# Minibinder variants against a Clostridium DUF2750 domain-containing protein

Target sequence: MQLDEYSMIFSKMLYSAFPEFEQYQQIREYSGLNEAYLIIEIPSPSNKDNVLWISTCDEEITVGFDWYHTHFGYSETDEEDFKIAIDHIREILEEKIAIVIIKKNDSWVRSSIIRDKDLPLLNEDETLDLKSWNGTYFN

Starting binder: QFAPPYERIPKEDRRRIRKAVLLLKEDVEEGREILRDIVRRLVAEDNREALQDIVHRLEAPGGQDDLVAEVQAALR

Modelled complex:
């Protein structure tokens, strides 16, 4: 079982930018196909339950941190998507962004990134959880 | 523990969602109909993680505030 071409090309760019990510590589099979996609899961240094995760499933890049994620696969070229995804990962690692998770009755309602320290408004019975890679974004 | 969206959404539905999001970039009403159909099924199945993935997909391209609100209302 080997990575599909999309995943293989992305992995080369990804490991060029973040060589340390290769140790977290997982290869996942597409059901019923002789091809696989890439999964990377890296626990945050500040809280092992906060996982940075990256997927190439379905020829798109998904980047997530805990309950937040976003997708890259809609640019004019794959190379453009790969660069944008890698830049997004870098912003997470450098704490240029943090994650806001909003829940109601312990269930996820929405999540987003934040680039300043202005928190979103909450509706009734909503709670807010703030997460960043090193846990220091809001210090 | 959070499960990645690709583990909770059948492959055929993932393909349909991606097609629909691409159609929405071109302002095509077919894309909206495809997404609403999928959302209705996911709500009936109480598949909250799949609904979360759809919200994240729609917020990235922007301009689909009404669909986002529909899914978020179902998640509340």
């Amino acid at each position: 079982m080997q990575l599909d071409e999309y995943s293989m090309i992305f992995s080369k760019m990804l490991y060029s930018a973040f060589p340390e990510f290769e140790q977290y590589q997982q290869i996942r099979e597409y059901s019923g196909l002789n091809e696989a996609y890439l999964i990377i899961e890296i626990p945050s240094p500040s809280n092992k339950d906060n996982v940075l995760w990256i997927s190439t499933c379905d020829e798109e890049i998904t980047v997530g941190f805990d309950w937040y994620h976003t997708h890259f696969g809609y640019s004019e070229t794959d190379e453009e998507d790969f660069k944008i995804a890698i830049d997004h990962i870098r912003e997470i690692l450098e704490e240029k962004i943090a994650i806001v998770i909003i829940k109601k009755n312990d269930s996820w309602v929405r999540s987003s990134i934040i680039r300043d320290k202005d928190l979103p408004l909450l509706n009734e019975d909503e709670t807010l959880d703030l997460k960043s890679w090193n846990g220091t974004y809001f210090n | 523990q959070f499960a990645p969206p690709y583990e909770r959404i059948p492959k055929e539905d993932r393909r349909r969602i991606r097609k629909a999001v691409l159609l929405l970039k071109e302002d095509v009403e077919e894309g909206r109909e495809i997404l609403r159909d999928i959302v209705r099924r996911l709500v009936a199945e109480d598949n909250r993680e799949a609904l979360q993935d759809i919200v994240h997909r729609l917020e990235a391209p922007g301009g689909q505030d009404d669909l986002v609100a529909e899914v978020q209302a179902a998640l509340r």

Nothing was tested at the bench: all structures and all effects on binding come from a model's predictions.

## Q52D/R57P

The first variant made two changes in the binder's third helix. Q52 had rested against target W108, while R57 had formed a salt bridge with target E60, lain against H71 and hydrogen-bonded to Y74.

The pair was predicted to weaken binding and was dropped. The variant could not be placed reliably on the target, so its contacts were unknown. Proline offers none of arginine's polar interactions and tends to disrupt helices, which made R57P a plausible cause, although Q52D may have contributed.

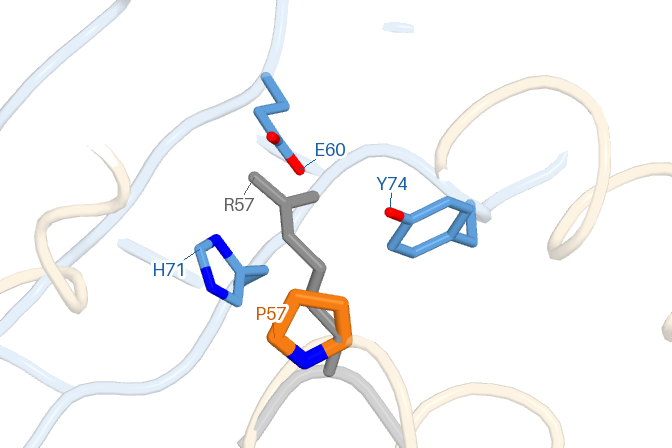
R57P overlaid on the earlier pose beside E60, H71 and Y74, with the old side chain gray, the new one orange and target residues blue. The close-ups each come from a single predicted structure, whose polar contacts are dashed; the text counts only contacts that most of the models share.

## F2R/K25R

F2, in the binder's N-terminal loop, had leaned on target W53. K25, in the first helix, had lain along target Y74 and hydrogen-bonded to its backbone.

Predicted binding was about the same, and the starting design was retained. R25 reproduced both of lysine's interactions, as suits another long, positive side chain. R2 only grazed target E41, and binder R14 lost its packing against target D58. The aromatic contact at position 2 seemed dispensable here, unless the two changes offset each other.

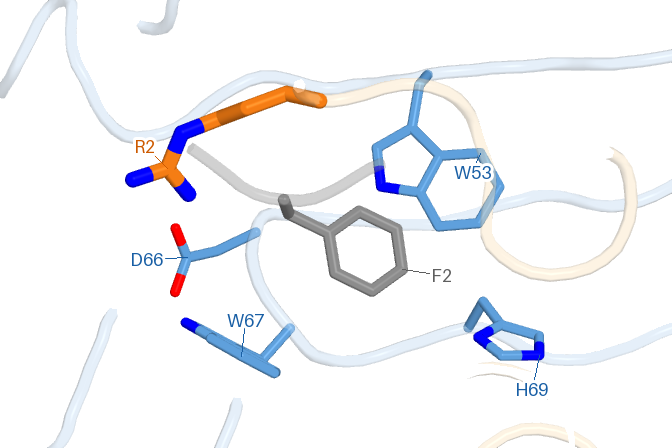
F2R with target W53, D66, W67 and H69.

## R48E

This change reversed a charge in the third helix, where R48 had made only glancing contact with target S107 and W108.

The variant was expected to be a weaker binder and was set aside. No dependable pose emerged, and arginine's faint contacts did not explain the loss.

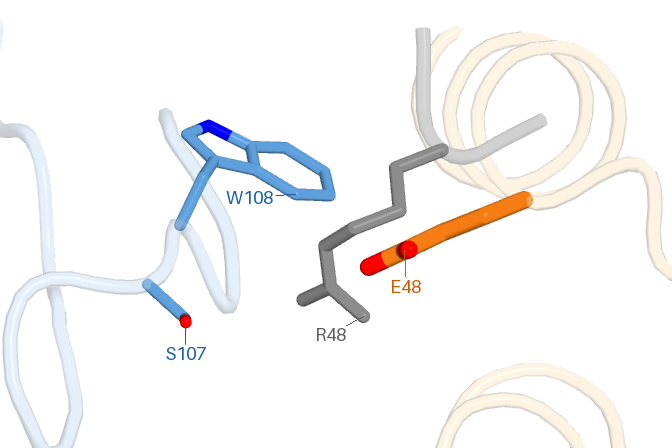
R48E near target S107 and W108.

## E7Q

E7, in the binder's N-terminal loop, had formed a salt bridge with R28 on a target strand. Glutamine kept roughly the same shape without the charge.

The change was predicted to impair binding and was not kept. With the variant's position uncertain, no new contacts could be read, but losing the attraction to R28 was a reasonable explanation.

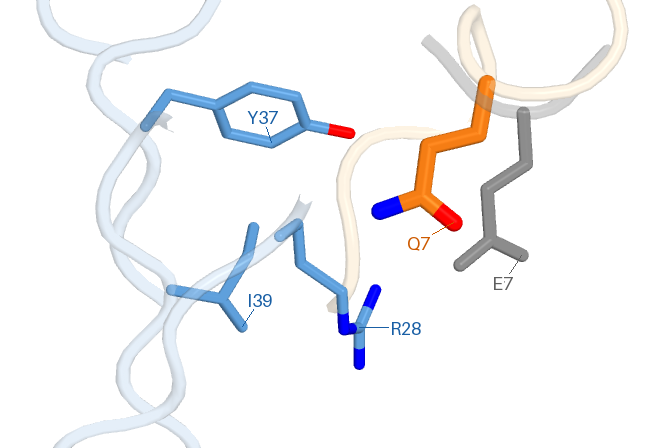
E7Q overlaid on the earlier pose with target R28, Y37 and I39.

## V21F/R76S

V21, in the first helix, had sat against target Y74. R76, the binder's last residue, had been close to the like charge of target R110.

Together the changes were expected to reduce affinity, and neither was adopted. The model gave no trustworthy arrangement. Serine should have relieved any repulsion from R110, so crowding of Y74 by the larger phenylalanine was one possibility, but neither change was tried alone.

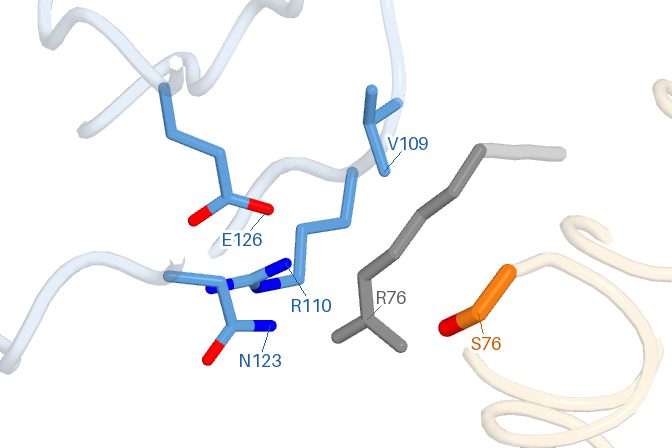
R76S with target V109, R110, N123 and E126.

## L75M

L75, in the binder's fourth helix, had made a hydrophobic contact with target W108.

Although chemically conservative, methionine was predicted to weaken binding, and leucine stayed. The variant had no well-defined pose. A branched, less flexible side chain may have fitted the tryptophan better or held the binder's own helices together more firmly.

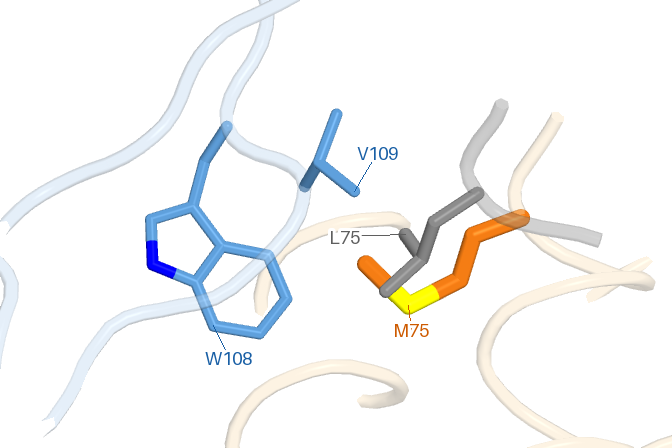
L75M overlaid on the earlier pose beside target W108 and V109.

## R57S

This variant changed only R57, the third-helix residue that had engaged target E60, H71 and Y74.

Serine was predicted to impair binding severely and was rejected. No reliable complex was obtained. Serine is neutral and too short to span the same partners, so this single change suggested that arginine's charge and reach were central to the interface.

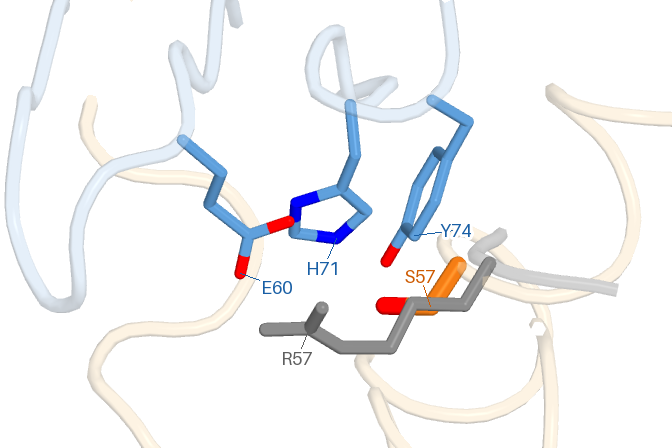
R57S overlaid on the earlier pose with target E60, H71 and Y74.

## K25Q

K25, in the first helix, had run alongside target Y74 and donated a hydrogen bond to its backbone.

With glutamine there, the design was expected to be a weaker binder, so the starting sequence remained the best design so far. The new contacts could not be determined. Since arginine had preserved these interactions in F2R/K25R, the site probably favored a long, positive side chain over a shorter, neutral amide.

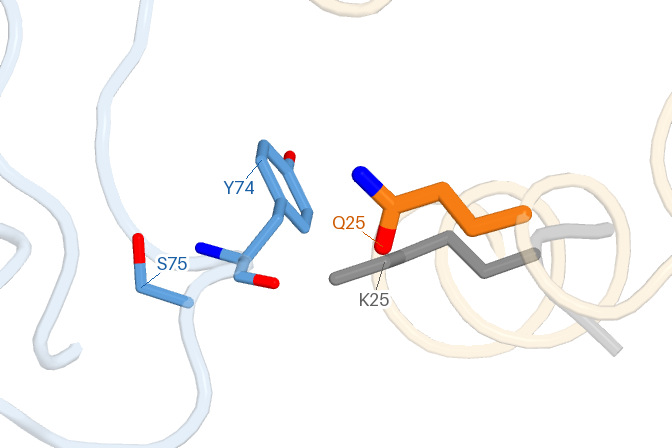
K25Q beside target Y74 and S75.

## H56N

H56, in the third helix, had touched target Y68 and H69 and hydrogen-bonded to both the H69 backbone and S111.

Asparagine was predicted to strengthen binding, and this variant became the best design so far. N56 kept the backbone hydrogen bond and the contact with H69, while giving up Y68 and S111. The binder also shifted: its P5 moved from target W53 to W67, its Y6 left target C57 for W53 and H69, and its R14 no longer rested on target D58.

The smaller amide may have satisfied the same backbone group while letting the N-terminal loop settle better among the target's aromatic rings.

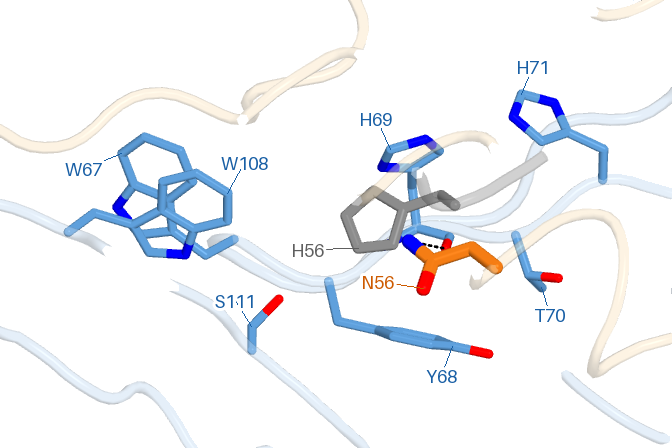
H56N with target W67, Y68, H69, T70, H71, W108 and S111.

## R18M/R57W

Two binder arginines were replaced by hydrophobic residues in the H56N design. R18, in the first helix, had hydrogen-bonded to the backbone of target D58 and E59 and formed a salt bridge with E60. R57 had also paired with E60, besides contacting H71 and Y74.

A large reduction in affinity was expected, and the pair was discarded. The model could not settle on a pose. Removing both positive partners of the acidic target loop was a likely cause, though the share of each change was unknown.

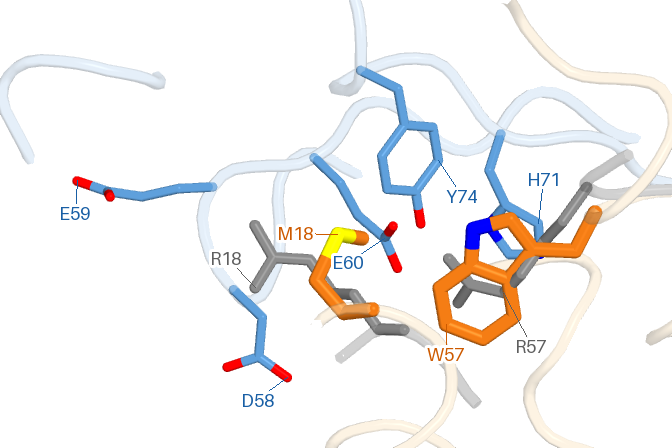
R18M/R57W overlaid on the earlier pose with target D58, E59, E60, H71 and Y74.

## F2I/R57S

In the H56N design, binder F2 had merely brushed target D66, whereas R57 had retained its interactions with target E60, H71 and Y74.

This variant was expected to be a much weaker binder and was not pursued. Its placement was unreliable. R57S alone had already caused a large predicted loss in the starting design and could account for this one, leaving little to conclude about isoleucine.

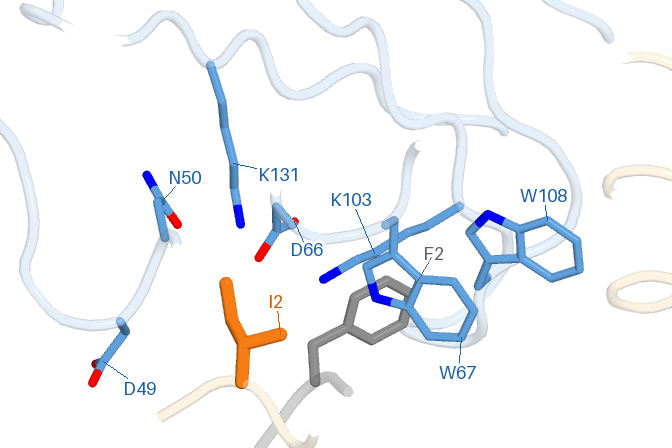
F2I overlaid on the earlier pose, with target residues including D66, W67 and W108.

## A3P

A3, in the binder's N-terminal loop, had made no consistent contact with the target.

Proline was predicted to improve binding greatly, and H56N/A3P became the best design so far. P3 lay against target W53, binder F2 gained contacts with target S55 and C57, and binder P4 met target W67. In exchange, the binder lost packing between its Y6 and W53, packing between its D53 and target H69, and the hydrogen bond from its R18 to the D58 backbone.

Proline rings stack well on tryptophan. Three consecutive prolines probably also stiffened the loop, lowering the cost of ordering it against the target.

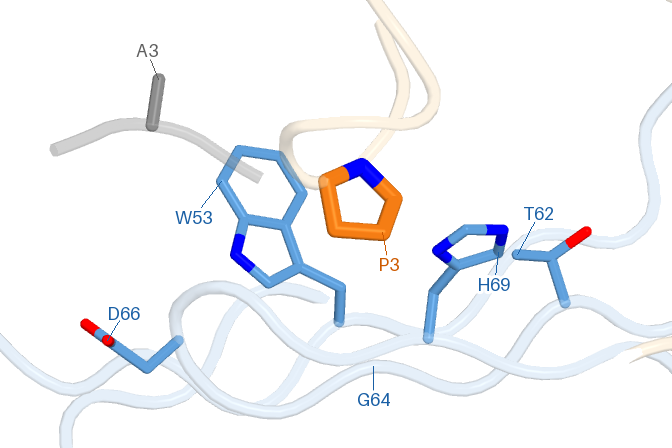
A3P with target W53, T62, G64, D66 and H69, the earlier binder overlaid on the new pose.

## N56G/R57E

Both changes fell in the third helix. N56 had hydrogen-bonded to the target's H69 backbone and, through its own backbone, to T70, which it also touched. R57 had paired with target E60 and both hydrogen-bonded to and lain against H71 and Y74.

The combination was predicted to weaken binding sharply and was dropped. No credible pose was found. Glutamate would bring a negative charge toward E60, while glycine would remove the amide and loosen the helix. Either could have been damaging.

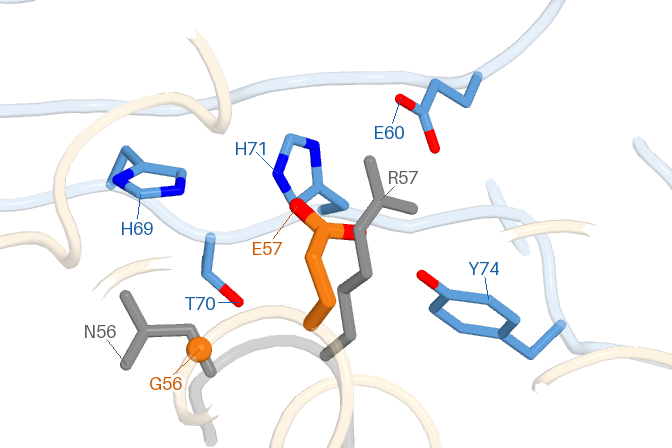
N56G/R57E overlaid on the earlier pose with target E60, H69, T70, H71 and Y74.

## D53E

Binder D53, in the third helix, had hydrogen-bonded to H69 and H71, two histidines on one target strand. Glutamate kept the charge and added one methylene group.

That small extension was expected to reduce affinity greatly, so aspartate stayed. The variant's contacts were unresolved. With charge unchanged, geometry was the likely problem: the shorter side chain probably held its carboxylate at just the distance needed for both histidines.

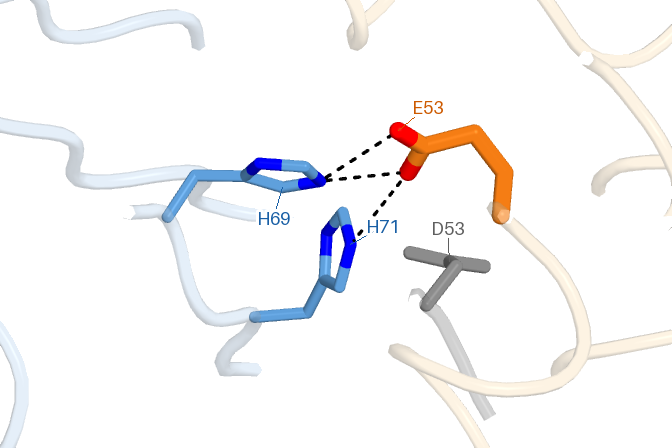
D53E beside target H69 and H71.

## Q52R

In the best design so far, Q52 in the third helix had nestled against target W108 and S111 and hydrogen-bonded to the S111 backbone.

Arginine was predicted to impair binding heavily and was not retained. The binder could not be positioned with any certainty. Together with Q52D/R57P, this was consistent with a site suited to a neutral, medium-length amide, though only Q52R isolated the position.

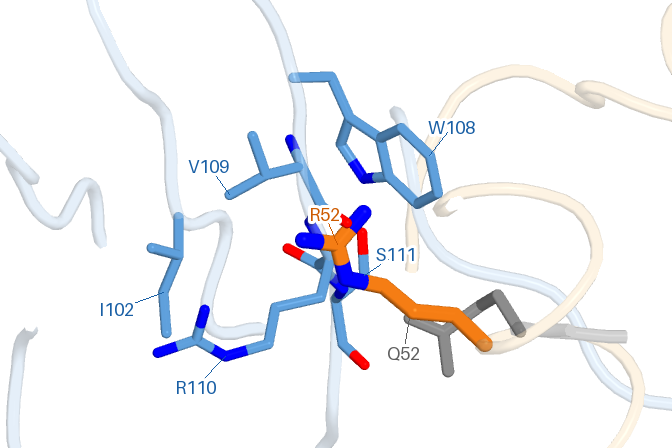
Q52R overlaid on the earlier pose with target I102, W108, V109, R110 and S111.

## E49P/P61F

These changes lay near opposite ends of the third helix. E49 had touched target W108, and P61 had touched target Y74.

The pair was expected to enhance affinity and joined H56N and A3P in the best design so far. P49 and F61 each kept the same partner. Elsewhere, binder Y6 regained target W53 and binder R18 gained hydrogen bonds to the backbone of target D58 and E59, while N56 lost its backbone bond to target T70.

Proline is well tolerated near the start of a helix and offered W108 a nonpolar ring, while phenylalanine offered Y74 a broader aromatic surface. Either or both could have produced the gain.

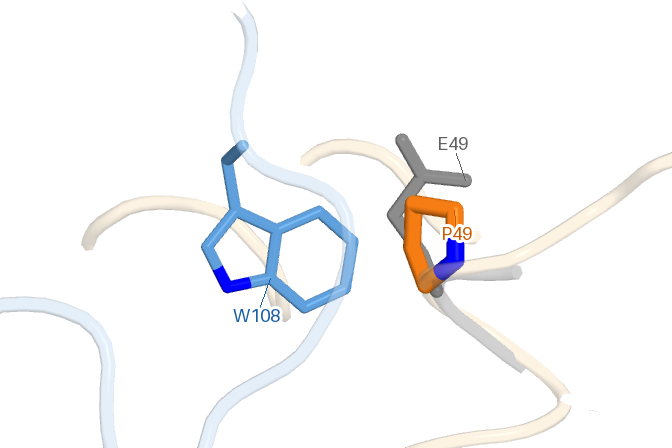
E49P beside target W108.

## R8Q

R8, in the binder's N-terminal loop, had rested on target W67.

Glutamine was predicted to leave binding essentially unchanged and was not carried forward. Q8 had no lasting target contact. Binder F2 lost target W53 and S55, P3 lost W53, and binder E7 came near the like charge of target E41. The contacts did not explain why these losses cost so little.

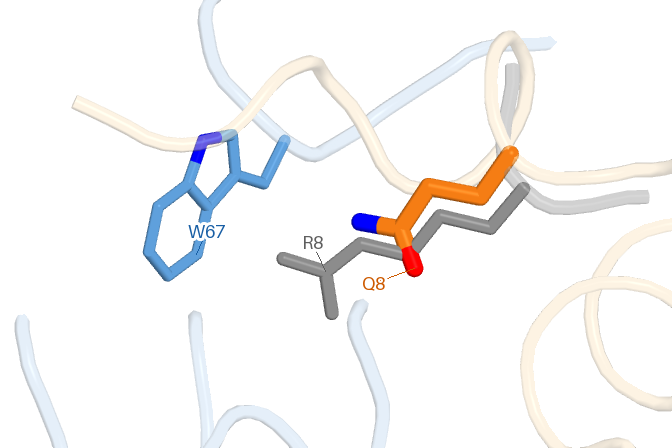
R8Q beside target W67.

## Q1N

Q1, the binder's first residue, had only skimmed target R28, Y37 and I39.

The shorter amide was expected to give similar affinity, and glutamine was kept. N1 remained in marginal contact with R28 and I39, as might be expected of a chain end contributing little.

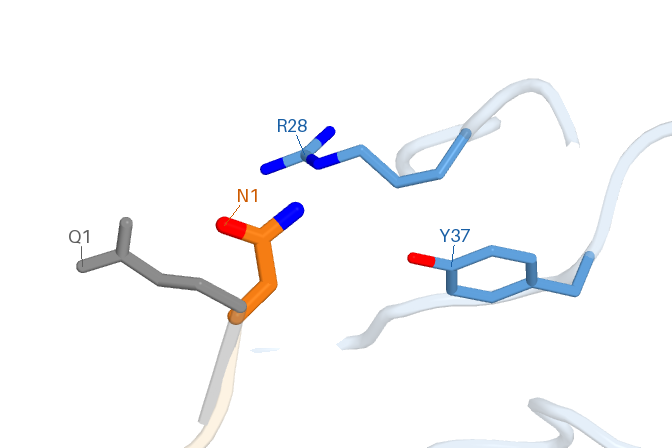
Q1N near target R28 and Y37.

## The resulting design

The best design overall carried A3P/E49P/H56N/P61F. It was predicted to bind much more strongly than the starting design, and its interface was modelled with confidence.

Final binder: QFPPPYERIPKEDRRRIRKAVLLLKEDVEEGREILRDIVRRLVAEDNRPALQDIVNRLEAFGGQDDLVAEVQAALR

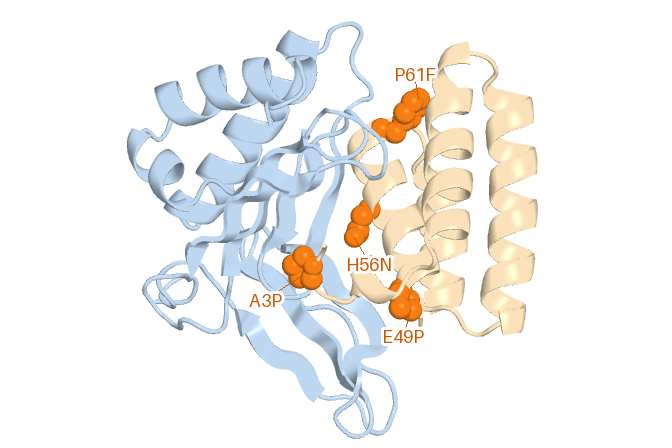
The whole final complex, with the target pale blue, the binder pale orange and side chains that differ from the start as orange spheres.

## What the target wants from a binder

The predictions favored a polar center on the binder's third helix. Arginine at 57 reached target E60, H71 and Y74, and every variant that replaced it was predicted to weaken binding. Aspartate at 53 bridged target H69 and H71. Glutamine at 52 and asparagine at 56 supplied amides to the target backbone at S111 and H69. Binder R18 also engaged the acidic D58–E60 loop, though it was never changed alone.

Around that center, the predictions favored covering the target's aromatic rings. A proline-rich N-terminal loop, notably with P3, lay over W53 and W67. Target Y74 was met by binder V21, L22, F61 and a long, positive residue at 25. Target W108 was met by binder R48, Q52 and P49, although P49 and F61 were supported only as a pair. Positions 1 and 8, and possibly 2, tolerated the changes tried.

The predictions argued most strongly against replacing R57, lengthening D53 or putting arginine at 52. In the starting design they also disfavored neutralizing E7 or K25, reversing the charge of R48 and exchanging L75 for methionine. Even chemically conservative changes could be costly, so side-chain length and shape deserved as much attention as charge.